Q: The target is a carrier domain-containing protein from Ancylobacter: MLPTHTAVTEWMLQYIASTLELDRSAVALDARFDSYGLDSLEVAVMVGLLEDEFSLEMMEEEKQAVPSIEGIVVALVNGGKVQEG

The starting antibody Fv, numbered sequentially along each chain, is: VH: DVQLQESGPSLVKPSQTLSLTCSVTGDSITYVRRSWIRKFPGNRLEYMGYVSLSESPLYNPSLKSRISITRDTSKNQYYLDLNSVTTEDTATYYCANMRRGYWGQGTLVTVSA VL: DIVLTQSPATLSVTPGNSVSLSCRASQSVSHFLHWYQQKSHESPRLLIKYAEIRESGIPSRFRGRGRGTRFRLSINSVETEDFGMYFCQQSLEDLRTFGGGTKLEIK

The predicted pose of the binder on its target:
Amino acid sequence: MLPTHTAVTEWMLQYIASTLELDRSAVALDARFDSYGLDSLEVAVMVGLLEDEFSLEMMEEEKQAVPSIEGIVVALVNGGKVQEG
Amino acid sequence: DVQLQESGPSLVKPSQTLSLTCSVTGDSITYVRRSWIRKFPGNRLEYMGYVSLSESPLYNPSLKSRISITRDTSKNQYYLDLNSVTTEDTATYYCANMRRGYWGQGTLVTVSA
Amino acid sequence: DIVLTQSPATLSVTPGNSVSLSCRASQSVSHFLHWYQQKSHESPRLLIKYAEIRESGIPSRFRGRGRGTRFRLSINSVETEDFGMYFCQQSLEDLRTFGGGTKLEIK
């Protein structure tokens, strides 16, 4: 059973808010990760944990999507790994 | 030039409420989780909890219903209330955002009759 | 709660020698383990984030290693400014927890 769009989105939002000690409203789904202070190493770490959490294997194209929560989720939906939400 | 400053009484009697204020300058508290940490005699650190705008606060279960962390964005301040204190609550109290390295200098609160 | 156990409690060293401090977690924290230094009358100072990444301004003699449940902080060629308390802290859970600390003192 594929994870839902909502479940994956919520997981990343929770992860980022916790990691950066931000209020959830400061983490816009369409904002670039670096715009609120998540650097590229931290993104790579998050992606690895996302793969573990949802039993996913992300392709290189999906990892290079627009670097935002929405960008990653859309790429995963287009890659058939996440249900459209 | 972000600064956090703890303020409040340095001496509190057992069974009273310990109340502290964190005043923040150089940064808005609205969109950041705002934490309290304390350091006991003997150098043990304890994360007490945080408050945020759009989420329920998180509290250390060891403090149960004794703790309340609140905020006032118009004053750019947030607060710690710890009810029913005992001498075991004697500690240095810090307000902090640990990810960003913004810690106040700490305020020693002694609980004594 | 995730319990972090630091050892040794006290580590005596002659400046110029190297030391290694240990932190063990009661369950895996992946790489969400951070190291703080706290000198007398100062607030804690972040040294190493995510087990292995030095915070900006931290000398290269500080090195972190580990993942999962076992972590070490190494200080190569200890300097007199390095004496003080060292704490590990996990951020896997929103309820952060700290280790009991290692006191680094002059031998």
């Amino acid at each position: 059973m594929l994870p839902t769009h909502t479940a994956v989105t919520e997981w990343m939002l929770q992860y980022i808010a916790s990691t950066l000690e931000l209020d959830r409203s400061a983490v816009a789904l369409d904002a670039r990760f670096d715009s609120y202070g998540l650097d590229s190493l931290e993104v790579a770490v998050m992606v690895g944990l996302l793969e573990d959490e949802f039993s996913l294997e992300m392709m290189e194209e999906e990892k290079q999507a627009v670097p935002s929560i929405e960008g990653i989720v859309v790429a995963l939906v287009n890659g058939g790994k996440v249900q459209e939400g | 030039d972000v600064q956090l400053q703890e303020s409040g009484p340095s001496l509190v009697k057992p069974s009273q409420t310990l109340s502290l204020t964190c005043s923040v300058t150089g940064d808005s508290i609205t969109y950041v989780r705002r934490s309290w940490i304390r350091k006991f005699p003997g150098n043990r650190l304890e994360y007490m909890g945080y408050v945020s705008l759009s989420e329920s606060p998180l509290y250390n279960p060891s403090l149960k219903s004794r703790i309340s962390i609140t905020r006032d964005t118009s004053k750019n301040q947030y607060y710690l209330d710890l009810n029913s204190v005992t001498t075991e609550d004697t500690a240095t109290y810090y307000c902090a955002n640990m990810r960003r390295g913004y810690w106040g200098q700490g305020t020693l609160v002694t609980v004594s009759a | 709660d995730i319990v972090l156990t630091q050892s040794p409690a006290t580590l005596s060293v002659t400046p110029g020698n190297s030391v290694s401090l240990s932190c063990r977690a009661s369950q895996s924290v992946s790489h969400f383990l951070h190291w703080y230094q706290q000198k007398s009358h100062e607030s804690p100072r972040l040294l190493i984030k995510y087990a292995e990444i030095r915070e900006s301004g931290i000398p290269s003699r500080f090195r972190g290693r580990g993942r999962g449940t076992r972590f070490r902080l190494s200080i190569n060629s200890v300097e007199t400014e390095d004496f003080g308390m060292y704490f590990c802290q996990q951020s896997l859970e929103d309820l952060r927890t700290f280790g009991g600390g290692t006191k680094l003192e002059i031998k």

All structures and binding outcomes here are computed, not measured.

What does heavy-chain R33->Y / light-chain R96->K do in the first trial?

A: Computed binding goes down. Tyrosine keeps the backbone pairing with target E21 and reaches A17, but loses arginine's hydrogen bond to the L22 backbone. Lysine keeps the salt bridge to target E21 but drops the hydrogen bonds to S18. Arginine's branched, donor-rich tip may matter at either site.

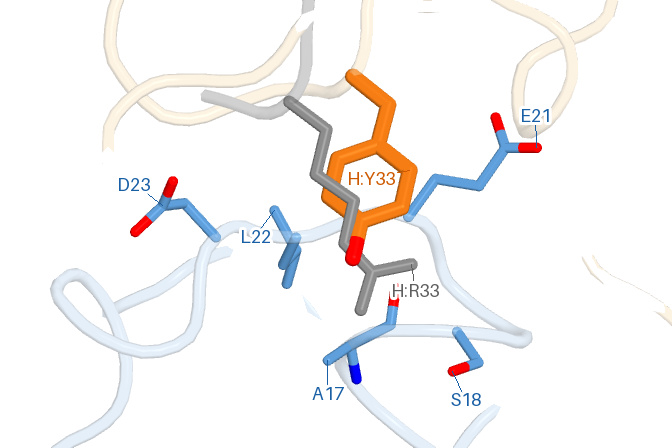
Heavy-chain R33->Y near target A17, E21 and L22, with the old side chain gray, the new one orange and target residues blue. Throughout, dashed lines are the polar contacts of just the one model drawn; some don't hold up in repeat predictions, and the text doesn't count them.

Q: What about heavy-chain S35->D / L53->F?

A: The pair is predicted to be severely damaging. Originally, serine grazes target E21 and leucine rests against D23. Aspartate might repel E21, but the variant cannot be placed reliably, so that is conjecture.

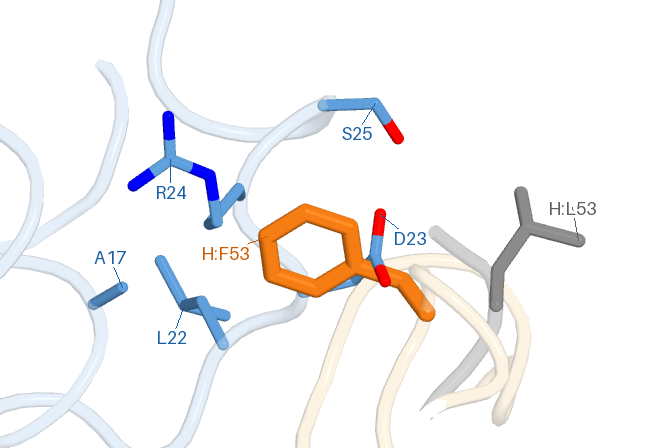
Heavy-chain L53->F, overlaid on the baseline pose, near target L22, D23 and R24.

Q: And heavy-chain L53->Y / light-chain R96->A?

A: Predicted affinity holds steady, so the baseline stays. Tyrosine meets target D23 as leucine does. Alanine gives up the bonds to target S18 and E21, and heavy-chain R99 also loses contacts. Why these losses go unpenalized is unclear.

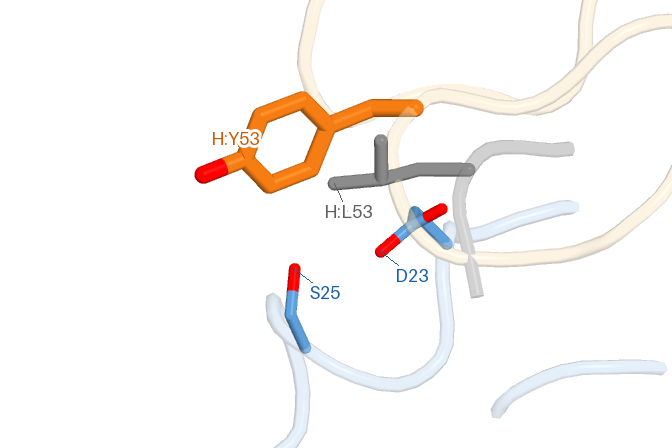
Heavy-chain L53->Y beside target D23 and S25.

Q: How does heavy-chain Y31->I / E55->D fare?

A: It is predicted to be tolerated, without a gain. Isoleucine preserves the backbone pairing with target D23 and the contact with A26. The shorter aspartate keeps the salt bridge to target R24 and adds backbone-mediated hydrogen bonds, though it sits near D23's like charge.

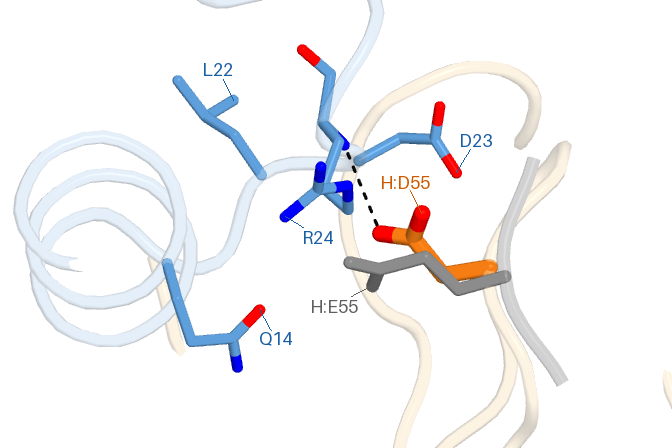
Heavy-chain E55->D beside target D23 and R24.

Q: What happens with heavy-chain T30->N / Y31->D, in CDR-H1?

A: Predicted affinity falls. Position 30 goes from no stable contact to brushing target D23. Aspartate retains tyrosine's contacts, but heavy-chain L53 stops resting on target D23. Extra negative charge near that acidic loop may be unfavorable.

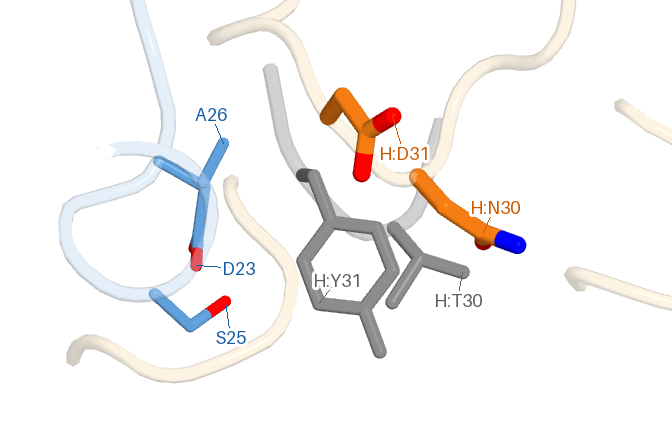
Heavy-chain T30->N / Y31->D near target D23, S25 and A26.

Q: And heavy-chain L53->Y / light-chain H31->A?

A: Computed binding is about unchanged, and neither mutation is kept. This time tyrosine loses leucine's hold on target D23, while alanine gives up histidine's packing against target V45 and L49. Those contacts appear dispensable here.

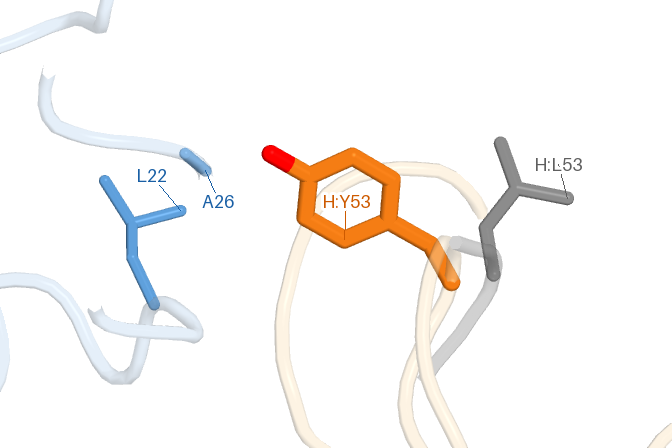
Heavy-chain L53->Y near target L22 and A26, with the old binder overlaid on the new pose.

Q: What does heavy-chain S52->G / E55->L do in CDR-H2?

A: The design is far less likely to bind, by the model. The mutations remove the hydroxyl that bonds to target D23 and the carboxylate that pairs with R24. Losing these polar partners is a plausible cause, though no dependable pose emerges.

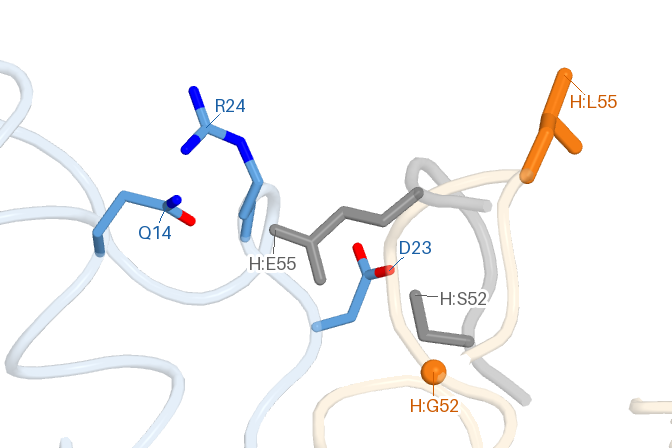
Heavy-chain S52->G / E55->L, overlaid on the baseline pose, near target D23 and R24.

Q: What about heavy-chain I29->Y / R99->T?

A: This is predicted to boost binding, and it becomes the baseline. Tyrosine reaches hydrophobic target L22, where isoleucine has no lasting contact. In CDR-H3, threonine trades arginine's links to target G37 and E42 for hydrogen bonds with E21 and the T19 backbone. Either mutation could supply the gain.

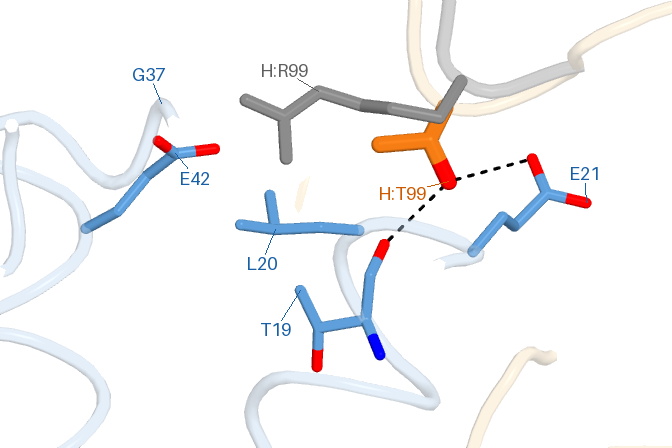
Heavy-chain R99->T among target T19, E21, G37 and E42.

Q: How does heavy-chain S54->H / E55->D compare with that?

A: Predicted affinity rises, and both carry forward. Histidine replaces serine's side-chain hydrogen bond to target D23 with packing, keeping the backbone bond. Aspartate retains glutamate's contacts and also presses against D23. A closer fit around this loop may outweigh the like charges.

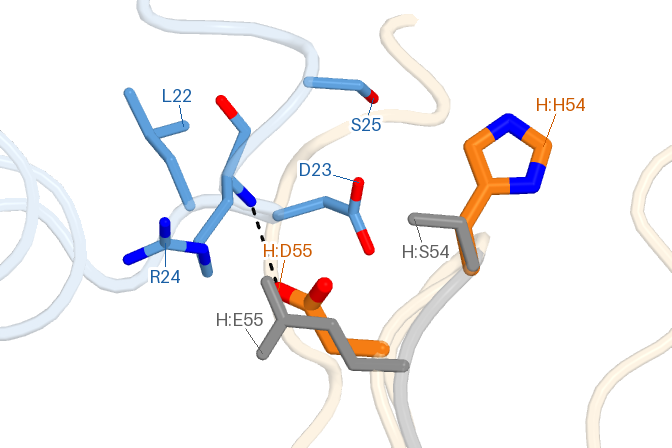
Heavy-chain S54->H / E55->D around target D23, R24 and S25.

Q: And heavy-chain D55->K / light-chain Y50->W?

A: Computed binding goes down sharply, and the pose shifts. Lysine loses aspartate's hydrogen bonds with target D23 and R24. The bulkier tryptophan leaves target E42 and lies against Y15, S18, T19 and L49. Heavy-chain Y31 also loses its backbone pairing with target D23.

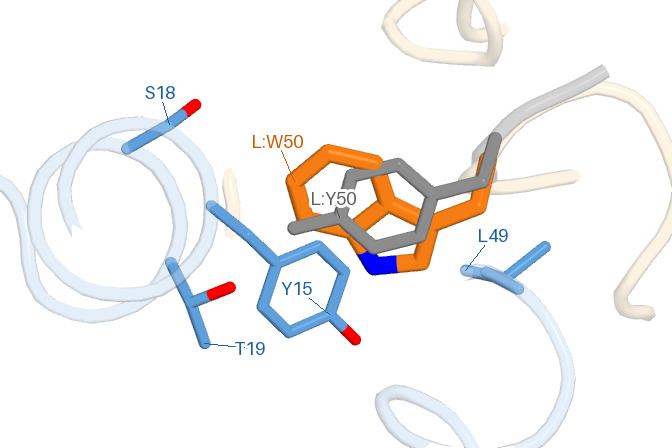
Light-chain Y50->W near target Y15, T19 and L49, with the old binder overlaid on the new pose.

Q: What about heavy-chain L53->F / D55->K?

A: This is predicted to diminish binding greatly. The binder shifts again: phenylalanine only skims target D23, and lysine loses hold of D23 and R24. Both shifted variants share K55, which suggests repulsion from target R24, although neither isolates that mutation.

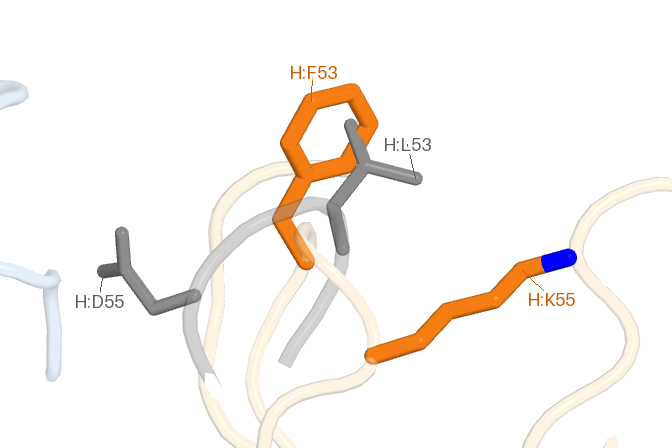
Heavy-chain L53->F / D55->K, with the old binder overlaid on the new pose and no target residue close enough to draw.

Q: How does heavy-chain H54->K / T99->V fare?

A: It is predicted to be damaging. Lysine keeps the backbone bond to target D23 but loses histidine's packing. Valine resembles threonine in size but lacks its hydroxyl, and the hydrogen bonds to target T19 and E21 disappear, along with the L20 contact. Either loss could contribute.

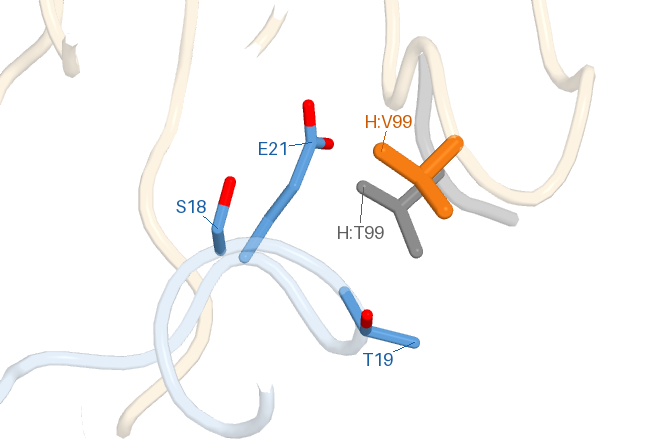
Heavy-chain T99->V near target T19 and E21, with the old binder overlaid on the new pose.

Q: What happens with light-chain F32->T / S91->M?

A: Computed binding goes up, making this the baseline. Threonine only brushes target Y15 and L49, where phenylalanine packs, and methionine gains a glancing contact with S18 and T19. Light-chain Y50 now meets target V45. Removing the ring might let neighbors settle against the helix, but the contacts offer no clear explanation.

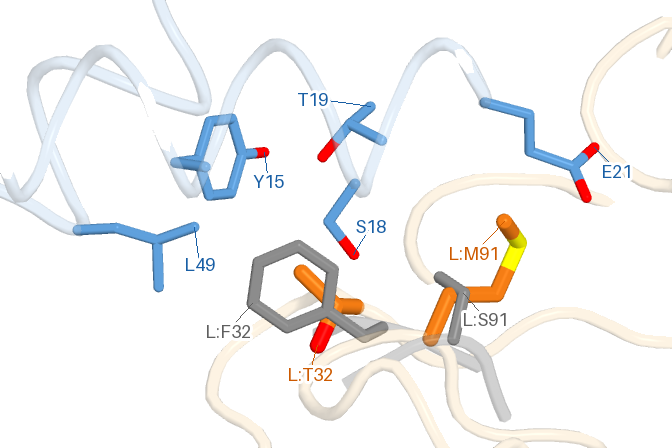
Light-chain F32->T / S91->M near target Y15, S18, T19 and L49.

Q: And light-chain Y50->Q / M91->K?

A: The variant is less likely to bind, by the model. Glutamine still touches target V45 but loses tyrosine's hydrogen bond and packing with E42. Lysine gains a bond to the target T19 backbone. The lost aromatic contact or the cost of confining a charge may outweigh that.

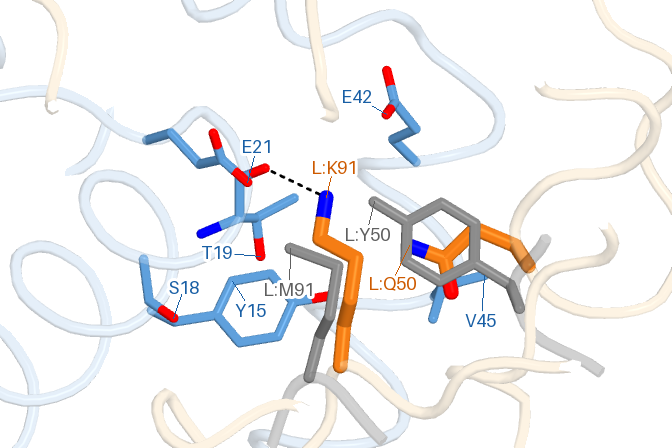
Light-chain Y50->Q / M91->K near target T19, E42 and V45.

Q: What does heavy-chain H54->E / light-chain I53->F do?

A: It is predicted to be neutral, leaving the baseline in place. Glutamate bonds to target S25 but brings a like charge near D23, which loses contacts with heavy-chain S52 and L53. These effects may cancel. Phenylalanine covers hydrophobic target L41, as isoleucine does.

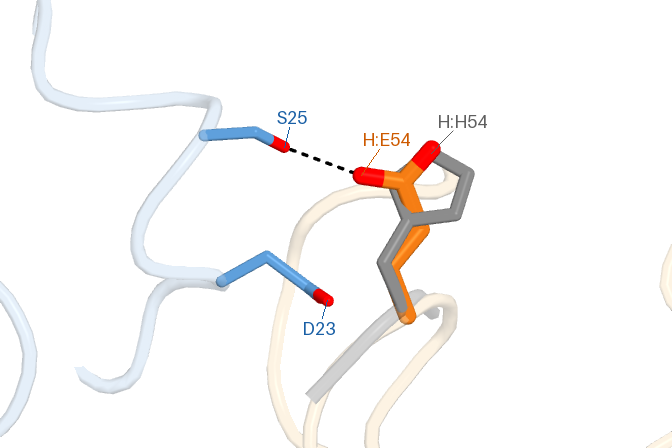
Heavy-chain H54->E beside target D23 and S25.

Q: How about heavy-chain Y31->N / light-chain M91->T?

A: Predicted affinity hardly moves, and neither is adopted. Asparagine packs less widely than tyrosine but preserves the backbone pairing with target D23 and the A26 contact. Threonine loses methionine's faint touch on target S18 and T19, apparently at little cost.

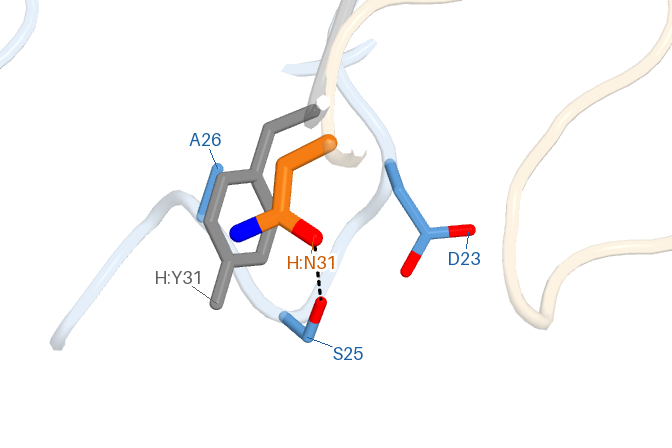
Heavy-chain Y31->N beside target D23, S25 and A26.

Q: What about heavy-chain T99->R / light-chain M91->S, both returns to starting residues?

A: The pair is predicted to be advantageous and joins the baseline. Arginine regains the bond to the target G37 backbone and the E42 salt bridge, keeping its backbone bond to E21. Serine makes no stable contact, but light-chain R96 pairs with target E21 again, and light-chain L92 meets target L49. This hints that heavy-chain Y29 and light-chain T32 account for their pairs' earlier gains, though the background differs.

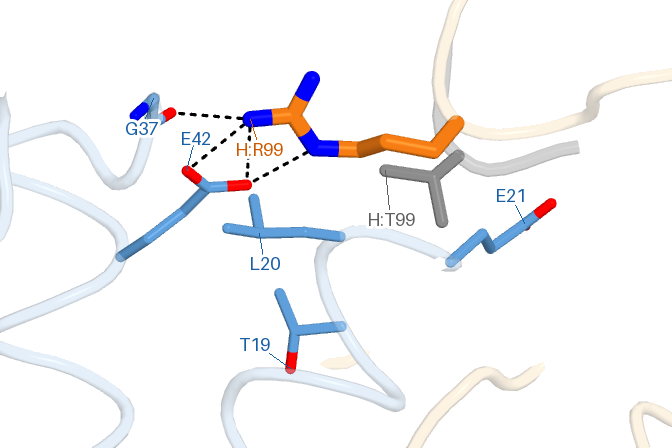
Heavy-chain T99->R among target L20, E21, G37 and E42.

Q: And heavy-chain Y31->F / R99->K?

A: Computed binding stays level, so the baseline stands. Phenylalanine maintains the backbone pairing with target D23 and the A26 contact. Lysine loses the bond to target G37 but still bridges to E42, suggesting that either long, positive side chain can serve.

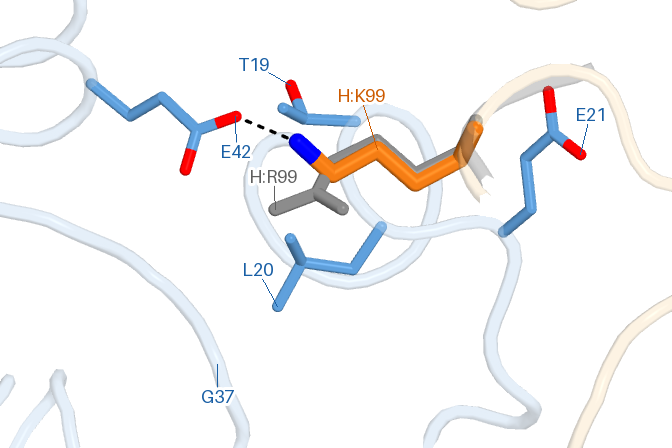
Heavy-chain R99->K among target L20, E21, G37 and E42.

Q: Which design is best overall?

A: It carries heavy-chain I29->Y / S54->H / E55->D and light-chain F32->T, and its predicted binding is far better than the starting design's: VH: DVQLQESGPSLVKPSQTLSLTCSVTGDSYTYVRRSWIRKFPGNRLEYMGYVSLHDSPLYNPSLKSRISITRDTSKNQYYLDLNSVTTEDTATYYCANMRRGYWGQGTLVTVSA VL: DIVLTQSPATLSVTPGNSVSLSCRASQSVSHTLHWYQQKSHESPRLLIKYAEIRESGIPSRFRGRGRGTRFRLSINSVETEDFGMYFCQQSLEDLRTFGGGTKLEIK

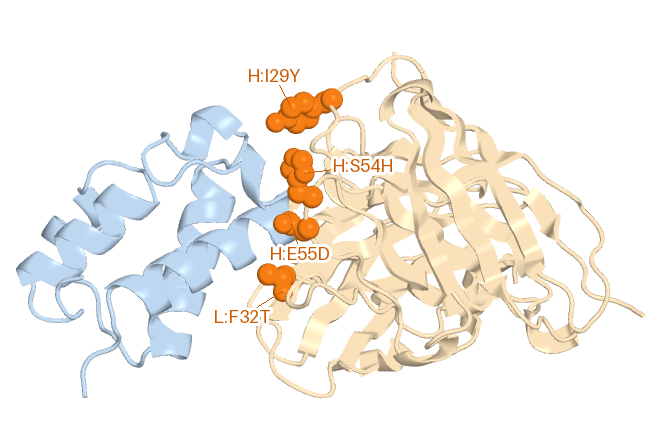
The final complex, with the target pale blue, the binder pale orange and side chains that differ from the start as orange spheres.

Q: What does this target want from a binder?

A: The predictions favor a hydrogen-bonded grip on the target's E21 to D23 loop. Heavy-chain positions 31 and 33 pair with its backbone, and 31 accepts varied uncharged side chains. Aromatic heavy-chain Y29 covers target L22, while a serine at heavy-chain 52, histidine at 54 and a short acid at 55 surround target D23 and R24. A long, positive side chain at heavy-chain 99 reaches target E42.

On the helices, they favor tyrosine at light-chain 50 against target E42, a hydrophobic residue at light-chain 53 against target L41, and a small one at light-chain 32. Light-chain R96 links target S18 and E21, though one variant tolerates its loss.

They disfavor variants with lysine at heavy-chain 55, acids at heavy-chain 31 or 35, CDR-H2 stripped of polar groups, valine at heavy-chain 99, or replacements for heavy-chain R33 or light-chain Y50. Because the mutations come in pairs, each single-position preference remains an inference.